User: A phenylalanine on a loop marks this site on the target, a DUF669 domain-containing protein from Flavobacteriales. How does the starting design, an 80-residue minibinder, meet it?

Target: MKNSQTTLVNVKELPNLHLVEASPRELSSEYWTPETPGEYKVGVVLSLKEESYTDDKTGESILLPCIIMLSQNEDQTFSTIRNGSKRLYATIESAIESGELMVESTAVRITFLGKMKNKTNQFLSDKWSVKPLIY

Starting binder: SEEEERRERIRRLREFLEFVIFAVSFDDEDDIMKLVSFLKRNYGKDALDVLSDLYEKYKDKLPSYDRENTEFILEELRKN

A model of the two together, with the target as the first chain:
């Protein structure tokens, strides 16, 4: 059992890629903008990073949270979704740090629980449930 | 050219603002005002024009909370 950590495709061994069948998995991402408490997605977290947007003329940057998830649809196809909730990001980041969630591995259900009033301002905070799935 | 560079800069701004209105949740005034300040300093009226266009195009597809956040950003961008 050799170490199989391969990061590059051997291009000389590729078949004619124009002729092979594509996976039904669509890799382009879409936004998840939940509206109704109880709305949920199931799948695996692919990436947790702050998106850096930098203006080319000034070099100034702004960072926004970004969670990328491979979500299973009801027809069992998969969609890649993005969400930028600061609260969800922090919850998932903590779960990764504690080892309760592994990127690209742990299946989870993420449920939007609604918006709650902030103690310190008039904005509403997202509330989320993140539960590893048992199967 | 300079005009091609400006068009590309605006195109990238539009992609960024699509992420903001569809995916980002703001629950802290300081965070949203950092975004507003960044947009004013770097884009001025162009940020208002692009975000207004995106909002008018997509507002009926946004949940009420995301519409309220976007309207707040637009109002702040209109100031001065």
């Amino acid at each position: 059992m050799k170490n199989s950590q391969t990061t590059l495709v051997n291009v000389k061994e590729l078949p004619n890629l124009h002729l092979v069948e594509a996976s039904p998995r669509e890799l382009s991402s879409e936004y998840w903008t939940p509206e109704t408490p109880g709305e949920y997605k199931v799948g695996v977290v692919l990436s947790l990073k702050e998106e850096s947007y930098t203006d080319d003329k000034t070099g100034e940057s702004i960072l926004l949270p970004c969670i990328i998830m491979l979500s299973q649809n009801e027809d069992q196809t998969f969609s890649t979704i993005r969400n930028g909730s600061k609260r969800l990001y922090a919850t998932i980041e903590s779960a990764i740090e504690s080892g309760e969630l592994m990127v690209e591995s742990t299946a989870v259900r993420i449920t939007f629980l609604g918006k709650m009033k902030n103690k310190t301002n008039q904005f509403l905070s997202d509330k989320w449930s993140v539960k590893p799935l048992i199967y | 050219s300079e005009e091609e560079e400006r068009r590309e800069r605006i195109r990238r701004l539009r992609e960024f603002l699509e992420f903001v209105i569809f995916a980002v949740s703001f629950d802290d005034e300081d965070d949203i005002m950092k975004l507003v300040s960044f947009l004013k300093r770097n884009y001025g009226k162009d940020a208002l024009d692009v975000l207004s266009d995106l909002y008018e195009k997509y507002k009926d597809k946004l949940p009420s909370y995301d519409r309220e956040n976007t309207e707040f950003i637009l109002e702040e961008l209109r100031k001065n």

Expert: All structures and binding effects here are computed predictions, with no experimental measurements behind them. That residue is the target's Phe123, which meets binder helices 2 and 4. Binder helix 1 lies across target Tyr31, Tyr53 and Leu64, and the loop after it runs past target Gly84 toward the basic pair Lys86 and Arg87.

User: What do the binder swaps Ile32→Trp/Asn69→Gln do?

Expert: The modelled interface improves greatly, and this variant becomes the current lead. In helix 2, Trp32 rests against target Phe123 as isoleucine did, plausibly offering a broader surface to the ring. Gln69, in helix 4, gives up a marginal contact with that residue. The binder loop also gains contacts with target Pro65 and Lys86. Neither swap can be credited alone.

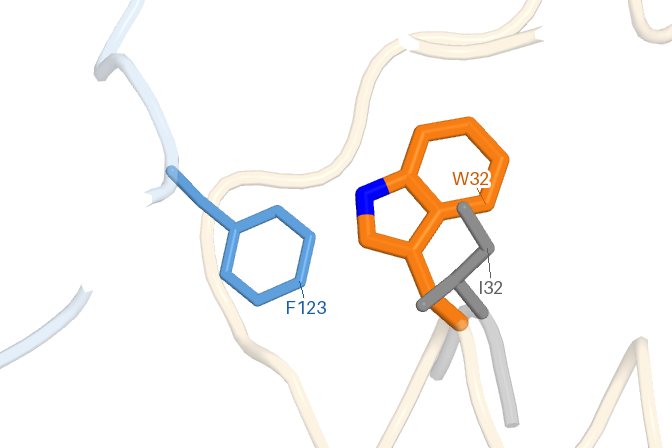
Ile32→Trp beside target Phe123, with the old side chain gray, the new one orange and target residues blue. Only one of the repeated predictions is pictured each time, with dashes for its possible hydrogen bonds; only those that persist from model to model count as bonds in the text.

User: Building on that, what about Ile21→Met/Phe22→Gln/Val24→Asn?

Expert: It is strongly disfavored by the calculation. In the lead, Phe22 of helix 1 lies against target Tyr31, loop residue Val24 grazes the target, and Ile21 makes no lasting contact. The variant cannot be placed reliably, so its new contacts are unknown.

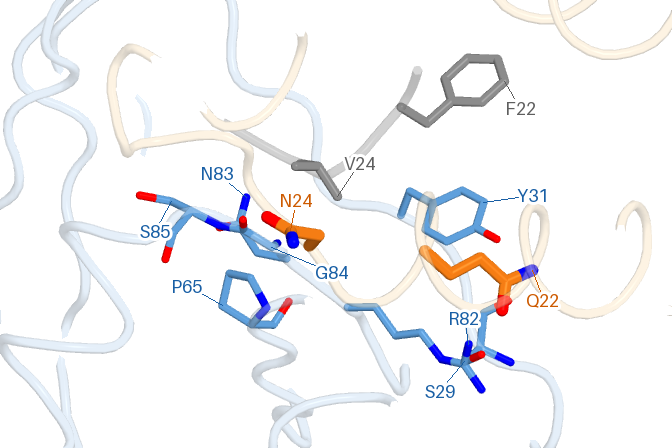
Phe22→Gln/Val24→Asn overlaid on the earlier pose, near target residues including Tyr31, Pro65 and Gly84.

User: How does Ser25→Asp/Phe38→Val fare?

Expert: It comes out far behind in the prediction. The binder loop's Ser25 hydrogen-bonds to target Asp126. Aspartate gains a salt bridge to target Lys115, but puts negative charge beside Asp126 and loses the backbone bond to target Lys86. In helix 2, Phe38 covers target Tyr53, Glu60, Ser61 and Ile62, whereas valine reaches only Ile62. Repulsion and lost packing may both contribute.

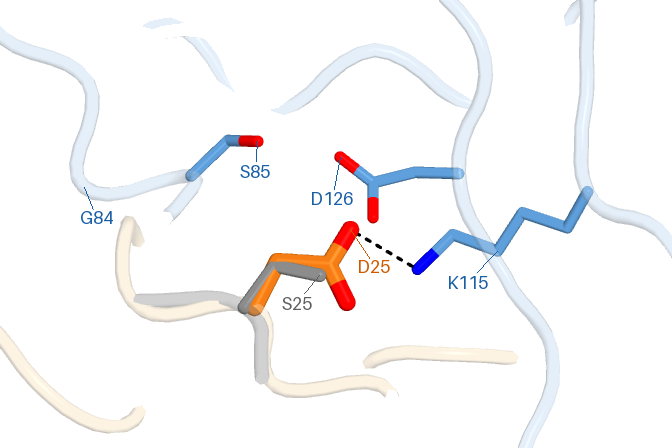
Ser25→Asp among target Gly84, Ser85, Lys115 and Asp126.

User: And Ser25→His/Asp31→Tyr?

Expert: The modelled interface deteriorates sharply. His25 keeps the loop's backbone bonds but lacks serine's hydrogen bond to target Asp126. In helix 2, Tyr31 of the binder only brushes target Lys86, where aspartate formed a salt bridge. The likely cost is trading small polar partners for rings that do not replace their bonds.

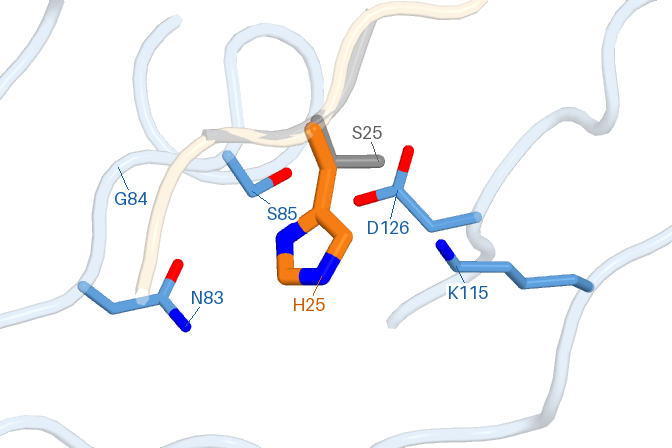
Ser25→His with target Asn83, Gly84, Ser85, Lys115 and Asp126.

User: What happens with Phe22→Gln/Lys34→Gln?

Expert: The calculation disfavors it. Gln22 retains the contact with target Tyr31 and the backbone bond to target Thr33, while position 34 in helix 2 still just grazes target Ile62. These unchanged contacts do not explain the result, though an aromatic ring may suit the tyrosine better than an amide does.

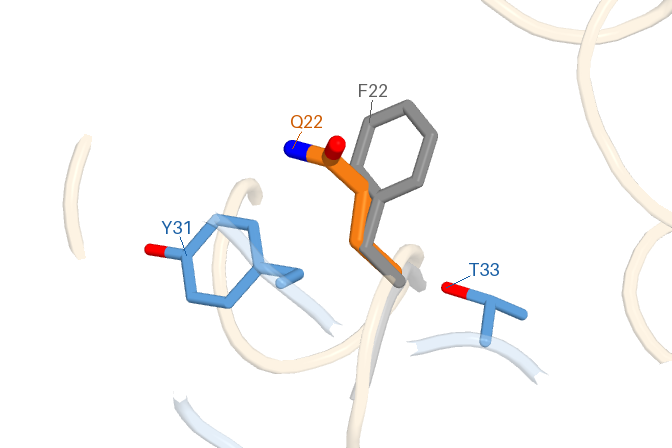
Phe22→Gln beside target Tyr31 and Thr33.

User: What about Asp27→Thr/Leu35→Tyr?

Expert: This variant falls behind in the prediction. The binder loop's Asp27 forms a salt bridge with target Arg87 and hydrogen bonds with target Asn118 and Ser125, and threonine keeps none of them. Tyr35 in helix 2 adds target Leu64 to its contact with Ile62, but binder Arg9 and Arg12 lose their salt bridges. The added packing apparently cannot offset the polar losses.

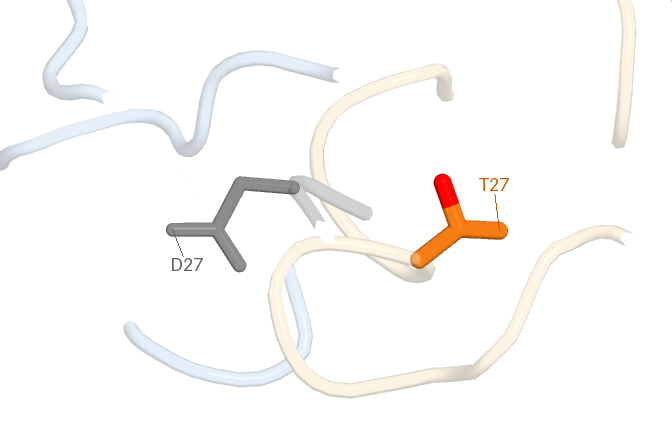
Asp27→Thr, with the old binder overlaid on the new pose and no target residue near enough to draw.

User: How about Arg12→Val/Leu13→Pro/Leu35→Val?

Expert: The calculation weighs heavily against it. Binder helix 1 loses the salt bridge from Arg12 to target Asp56 and the backbone bond between Leu13 and target Tyr53. Proline, lacking a backbone amide hydrogen, may also distort the helix. Val35 still touches target Ile62.

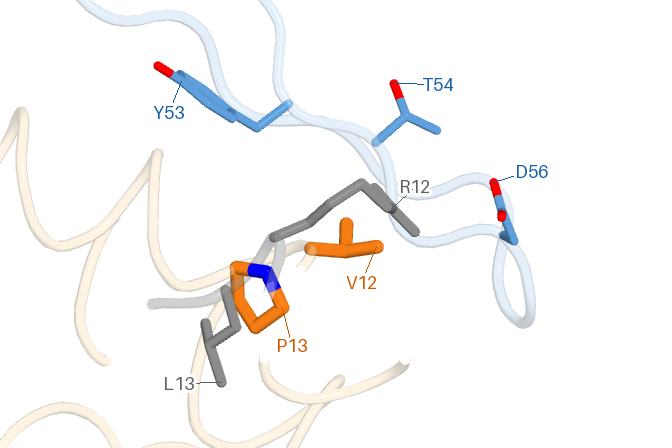
Arg12→Val/Leu13→Pro near target Tyr53, Thr54 and Asp56.

User: What does Phe16→Leu do by itself?

Expert: It comes out ahead in the prediction and is carried into the current lead. Phenylalanine at this helix 1 position touches target Tyr53, Ile62 and Leu64, while leucine keeps only Tyr53. Binder Phe19 gains target Gly84, although other contacts disappear. A smaller side chain may let the helix settle differently, but the contacts alone do not explain the gain.

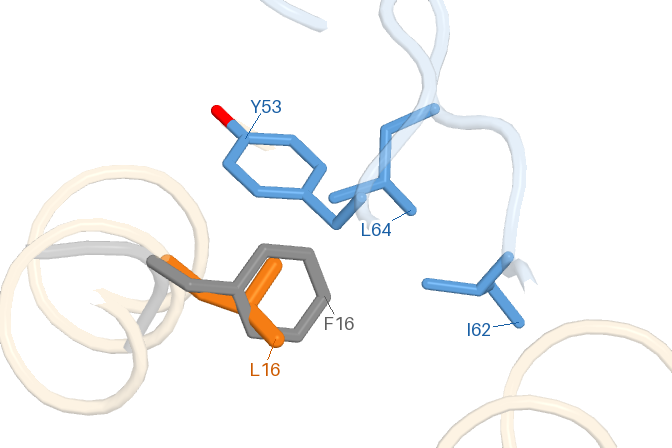
Phe16→Leu with target Tyr53, Ile62 and Leu64.

User: And Val24→Gly/Ser25→Asp/Trp32→Ile?

Expert: A large deterioration of the modelled interface follows. Asp25 again pairs with target Lys115 while sitting near the like charge of target Asp126, and it loses the backbone bonds to target Gly84 and Lys86. Gly24 has no stable contact and may loosen the binder loop. Ile32 still meets target Phe123, with a smaller side chain.

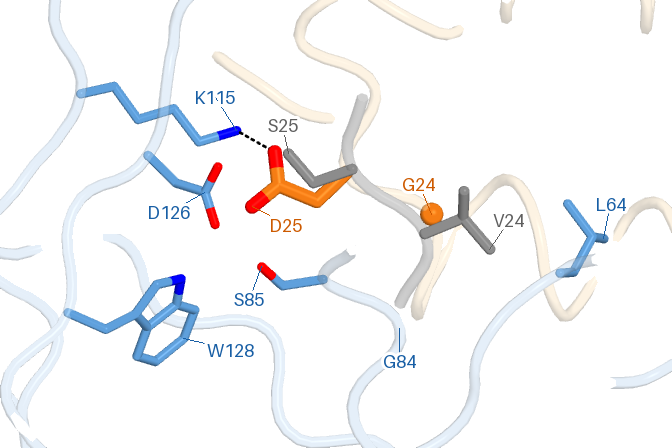
Val24→Gly/Ser25→Asp near target residues including Gly84, Ser85, Lys115 and Asp126.

User: What is the effect of Lys59→Arg?

Expert: The prediction is essentially unchanged, so the lead keeps lysine. Neither side chain engages the target from this helix 3 position, and the charge stays the same.

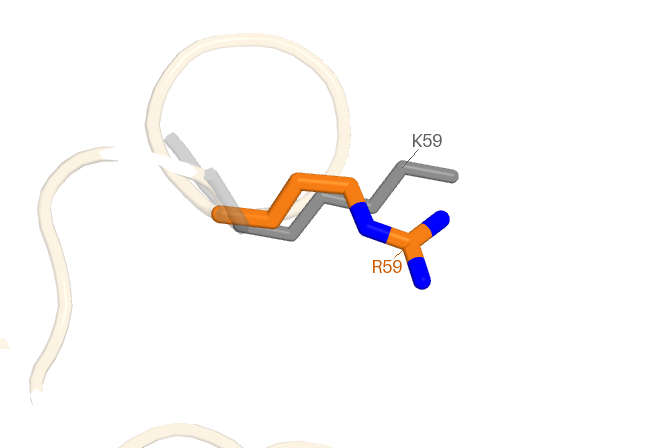
Lys59→Arg, with no target residue close enough to show.

User: How does Glu29→Gly/Trp32→Ile/Asp66→Leu compare?

Expert: It is disfavored by the calculation. In helix 2, Glu29 lies against target Phe123, which glycine hardly reaches, though Ile32 stays in contact. Position 66 in helix 4 only skims target Thr33 either way. Thinner cover around Phe123 may matter, as may the loss of binder Ser25's contacts with target Gly84 and Ser85.

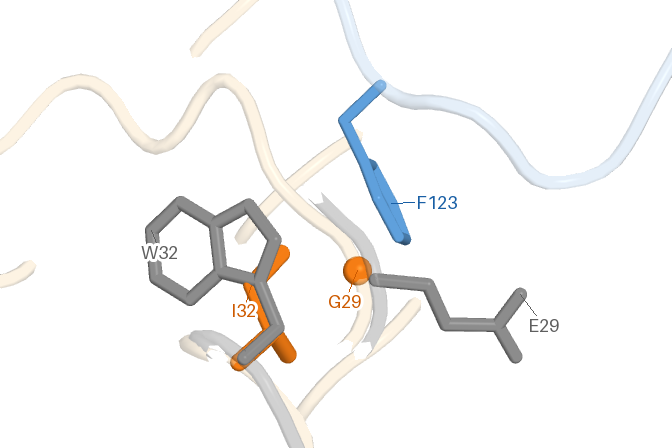
Glu29→Gly/Trp32→Ile around target Phe123, with the old binder overlaid on the new pose.

User: What about Glu29→Asn/Tyr58→Asn/Asp66→Arg?

Expert: The calculation favors it, and all three swaps join the current lead. Asn29 preserves the contact with target Phe123, and Arg66 rests on target Thr33, which aspartate only grazed. Neighboring binder Tyr65 gains a hydrogen bond to the backbone of target Pro34, although binder Ser25 loses its bond to target Asp126. Position 58 in helix 3 stays off the interface. Better seating of helix 4 is plausible, but no swap is isolated.

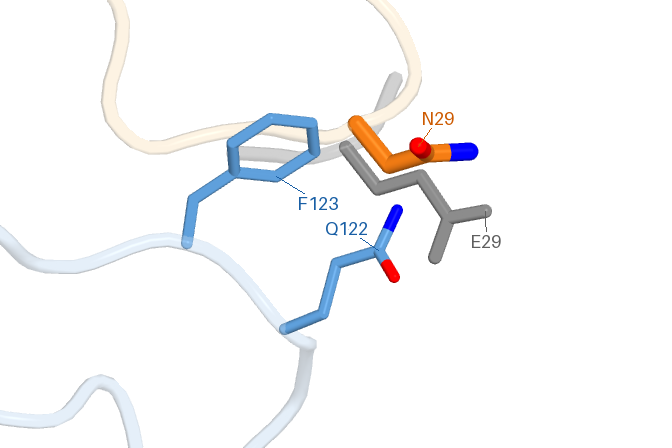
Glu29→Asn beside target Gln122 and Phe123.

User: And Phe22→Trp/Phe72→Ile?

Expert: It comes out about level in the prediction and is not carried forward. Trp22 keeps target Tyr31 and adds packing against target Thr33. In helix 4, Ile72 keeps target Phe123 and adds Gln122. Contacts lost by binder Glu18 and Asp27 may cancel these gains.

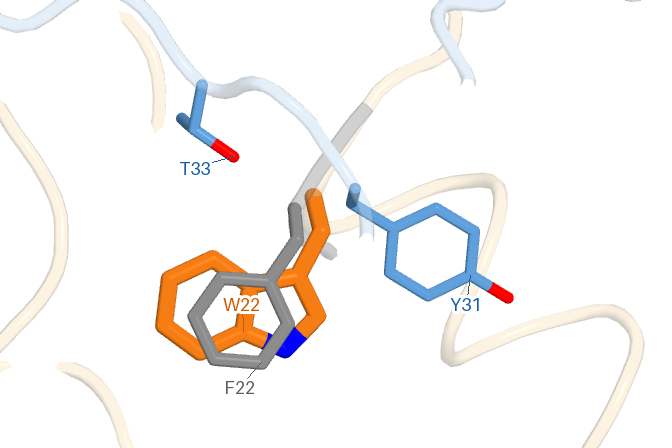
Phe22→Trp beside target Tyr31 and Thr33.

User: What comes of Phe22→Gly/Asp31→Ala?

Expert: The modelled interface deteriorates greatly. Gly22 keeps the backbone bond to target Thr33 but has no side chain to lay against target Tyr31, and Ala31 cannot form the salt bridge to target Lys86. Either loss could matter, as could glycine's tendency to destabilize helices.

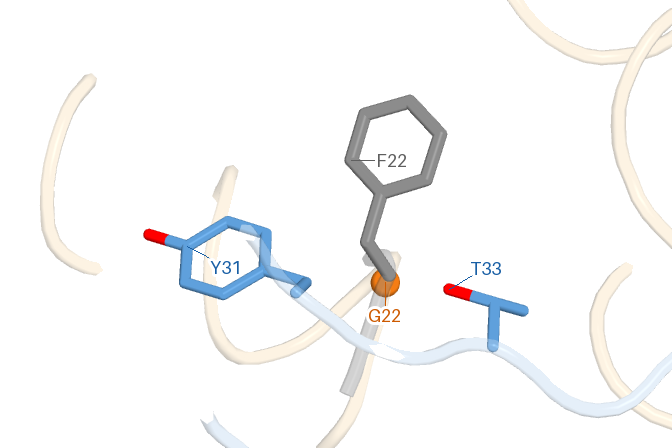
Phe22→Gly with target Tyr31 and Thr33.

User: How does Phe19→Arg/Phe22→Gln do?

Expert: The prediction puts it far behind. In helix 1, Phe19 nestles among target Tyr31, Leu64, Cys66, Arg82 and Gly84. Arginine keeps the first two and pairs with target Glu51, but brings positive charge near Arg82. Gln22 retains its position's contacts. Since the earlier Phe22→Gln/Lys34→Gln variant suffered less, a charge in this largely nonpolar patch probably adds to the penalty.

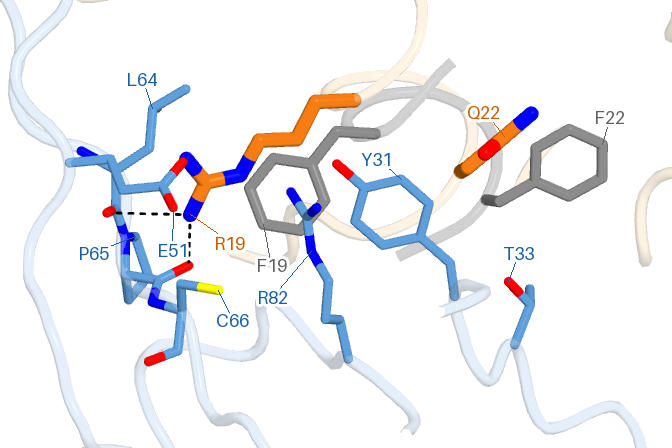
Phe19→Arg/Phe22→Gln among target residues including Tyr31, Glu51, Leu64 and Arg82.

User: What about Val24→Ala/Phe72→Lys?

Expert: It is heavily disfavored by the calculation. Ala24 loses valine's glancing contact with target Leu64. Lys72 still touches target Phe123 and adds a hydrogen bond to the backbone of target Gln122. Isoleucine was tolerated here in another variant, so a charged side chain may fit poorly, though the loop swap could also be responsible.

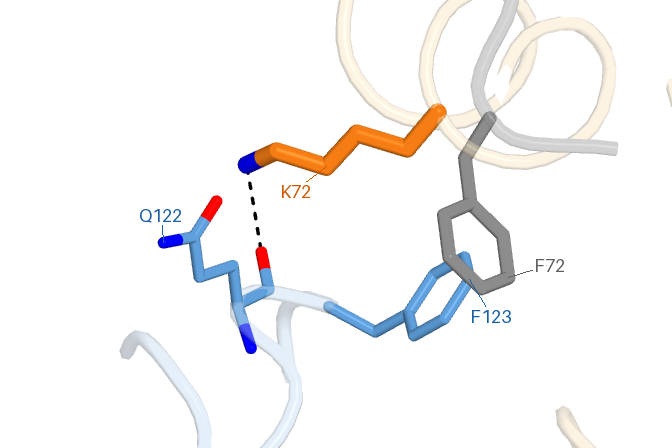
Phe72→Lys beside target Gln122 and Phe123.

User: And Phe38→Tyr?

Expert: The calculation shows no real preference, so the lead keeps phenylalanine. Phe38 touches target Tyr53 and Ile62. Tyrosine hydrogen-bonds to the backbone of target Tyr53 and Asp55 and lies along target Glu60, Ser61 and Ile62. The new bonds may only repay the cost of removing water from its hydroxyl.

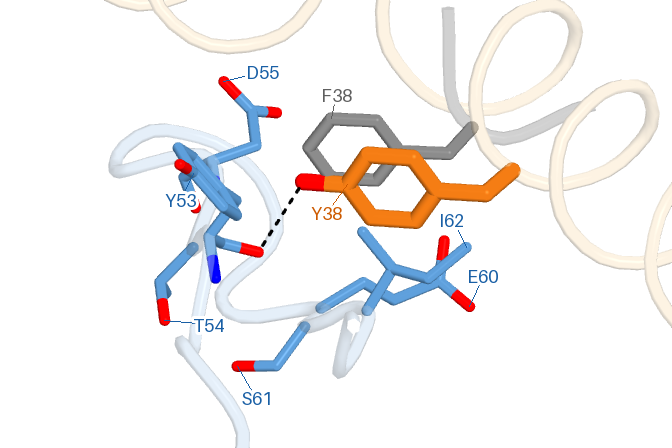
Phe38→Tyr with target residues including Tyr53, Asp55, Glu60 and Ile62.

User: Which design is best overall?

Expert: The current lead, carrying Phe16→Leu/Glu29→Asn/Ile32→Trp/Tyr58→Asn/Asp66→Arg/Asn69→Gln, comes out far ahead of the start in the prediction, with a confidently modelled interface.

Final binder: SEEEERRERIRRLRELLEFVIFAVSFDDNDDWMKLVSFLKRNYGKDALDVLSDLYEKNKDKLPSYRREQTEFILEELRKN

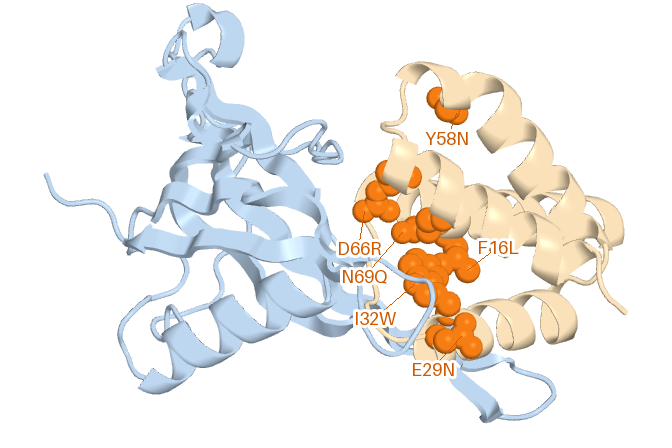
The final complex, with the target pale blue, the binder pale orange and side chains that differ from the start as orange spheres.

User: What does this target want from a binder?

Expert: The predictions favor nonpolar patches on either side of a polar loop. On binder helix 1, they favor Phe19 and an aromatic residue at 22 against target Tyr31, and leucine over phenylalanine at 16, the only gain traced to a single swap. Binder position 38 takes phenylalanine or tyrosine beside target Ile62. Around target Phe123, the favored binder has Trp32, Asn29 and a hydrophobic residue at 72, while its Tyr65 and Arg66 meet target Pro34 and Thr33.

In and just after the binder loop, the predictions favor Ser25, backbone-bonded to target Gly84 and Lys86, and aspartates at 27 and 31 facing target Arg87 and Lys86.

They disfavor variants with aspartate or histidine at binder position 25, positive charge at 19 or 72, proline at 13, or glycine at 22, 24 or 29. Those swaps all came with others, so individual blame remains an inference. An added salt bridge or hydrogen bond does not by itself improve predicted binding, especially when it brings like charges together.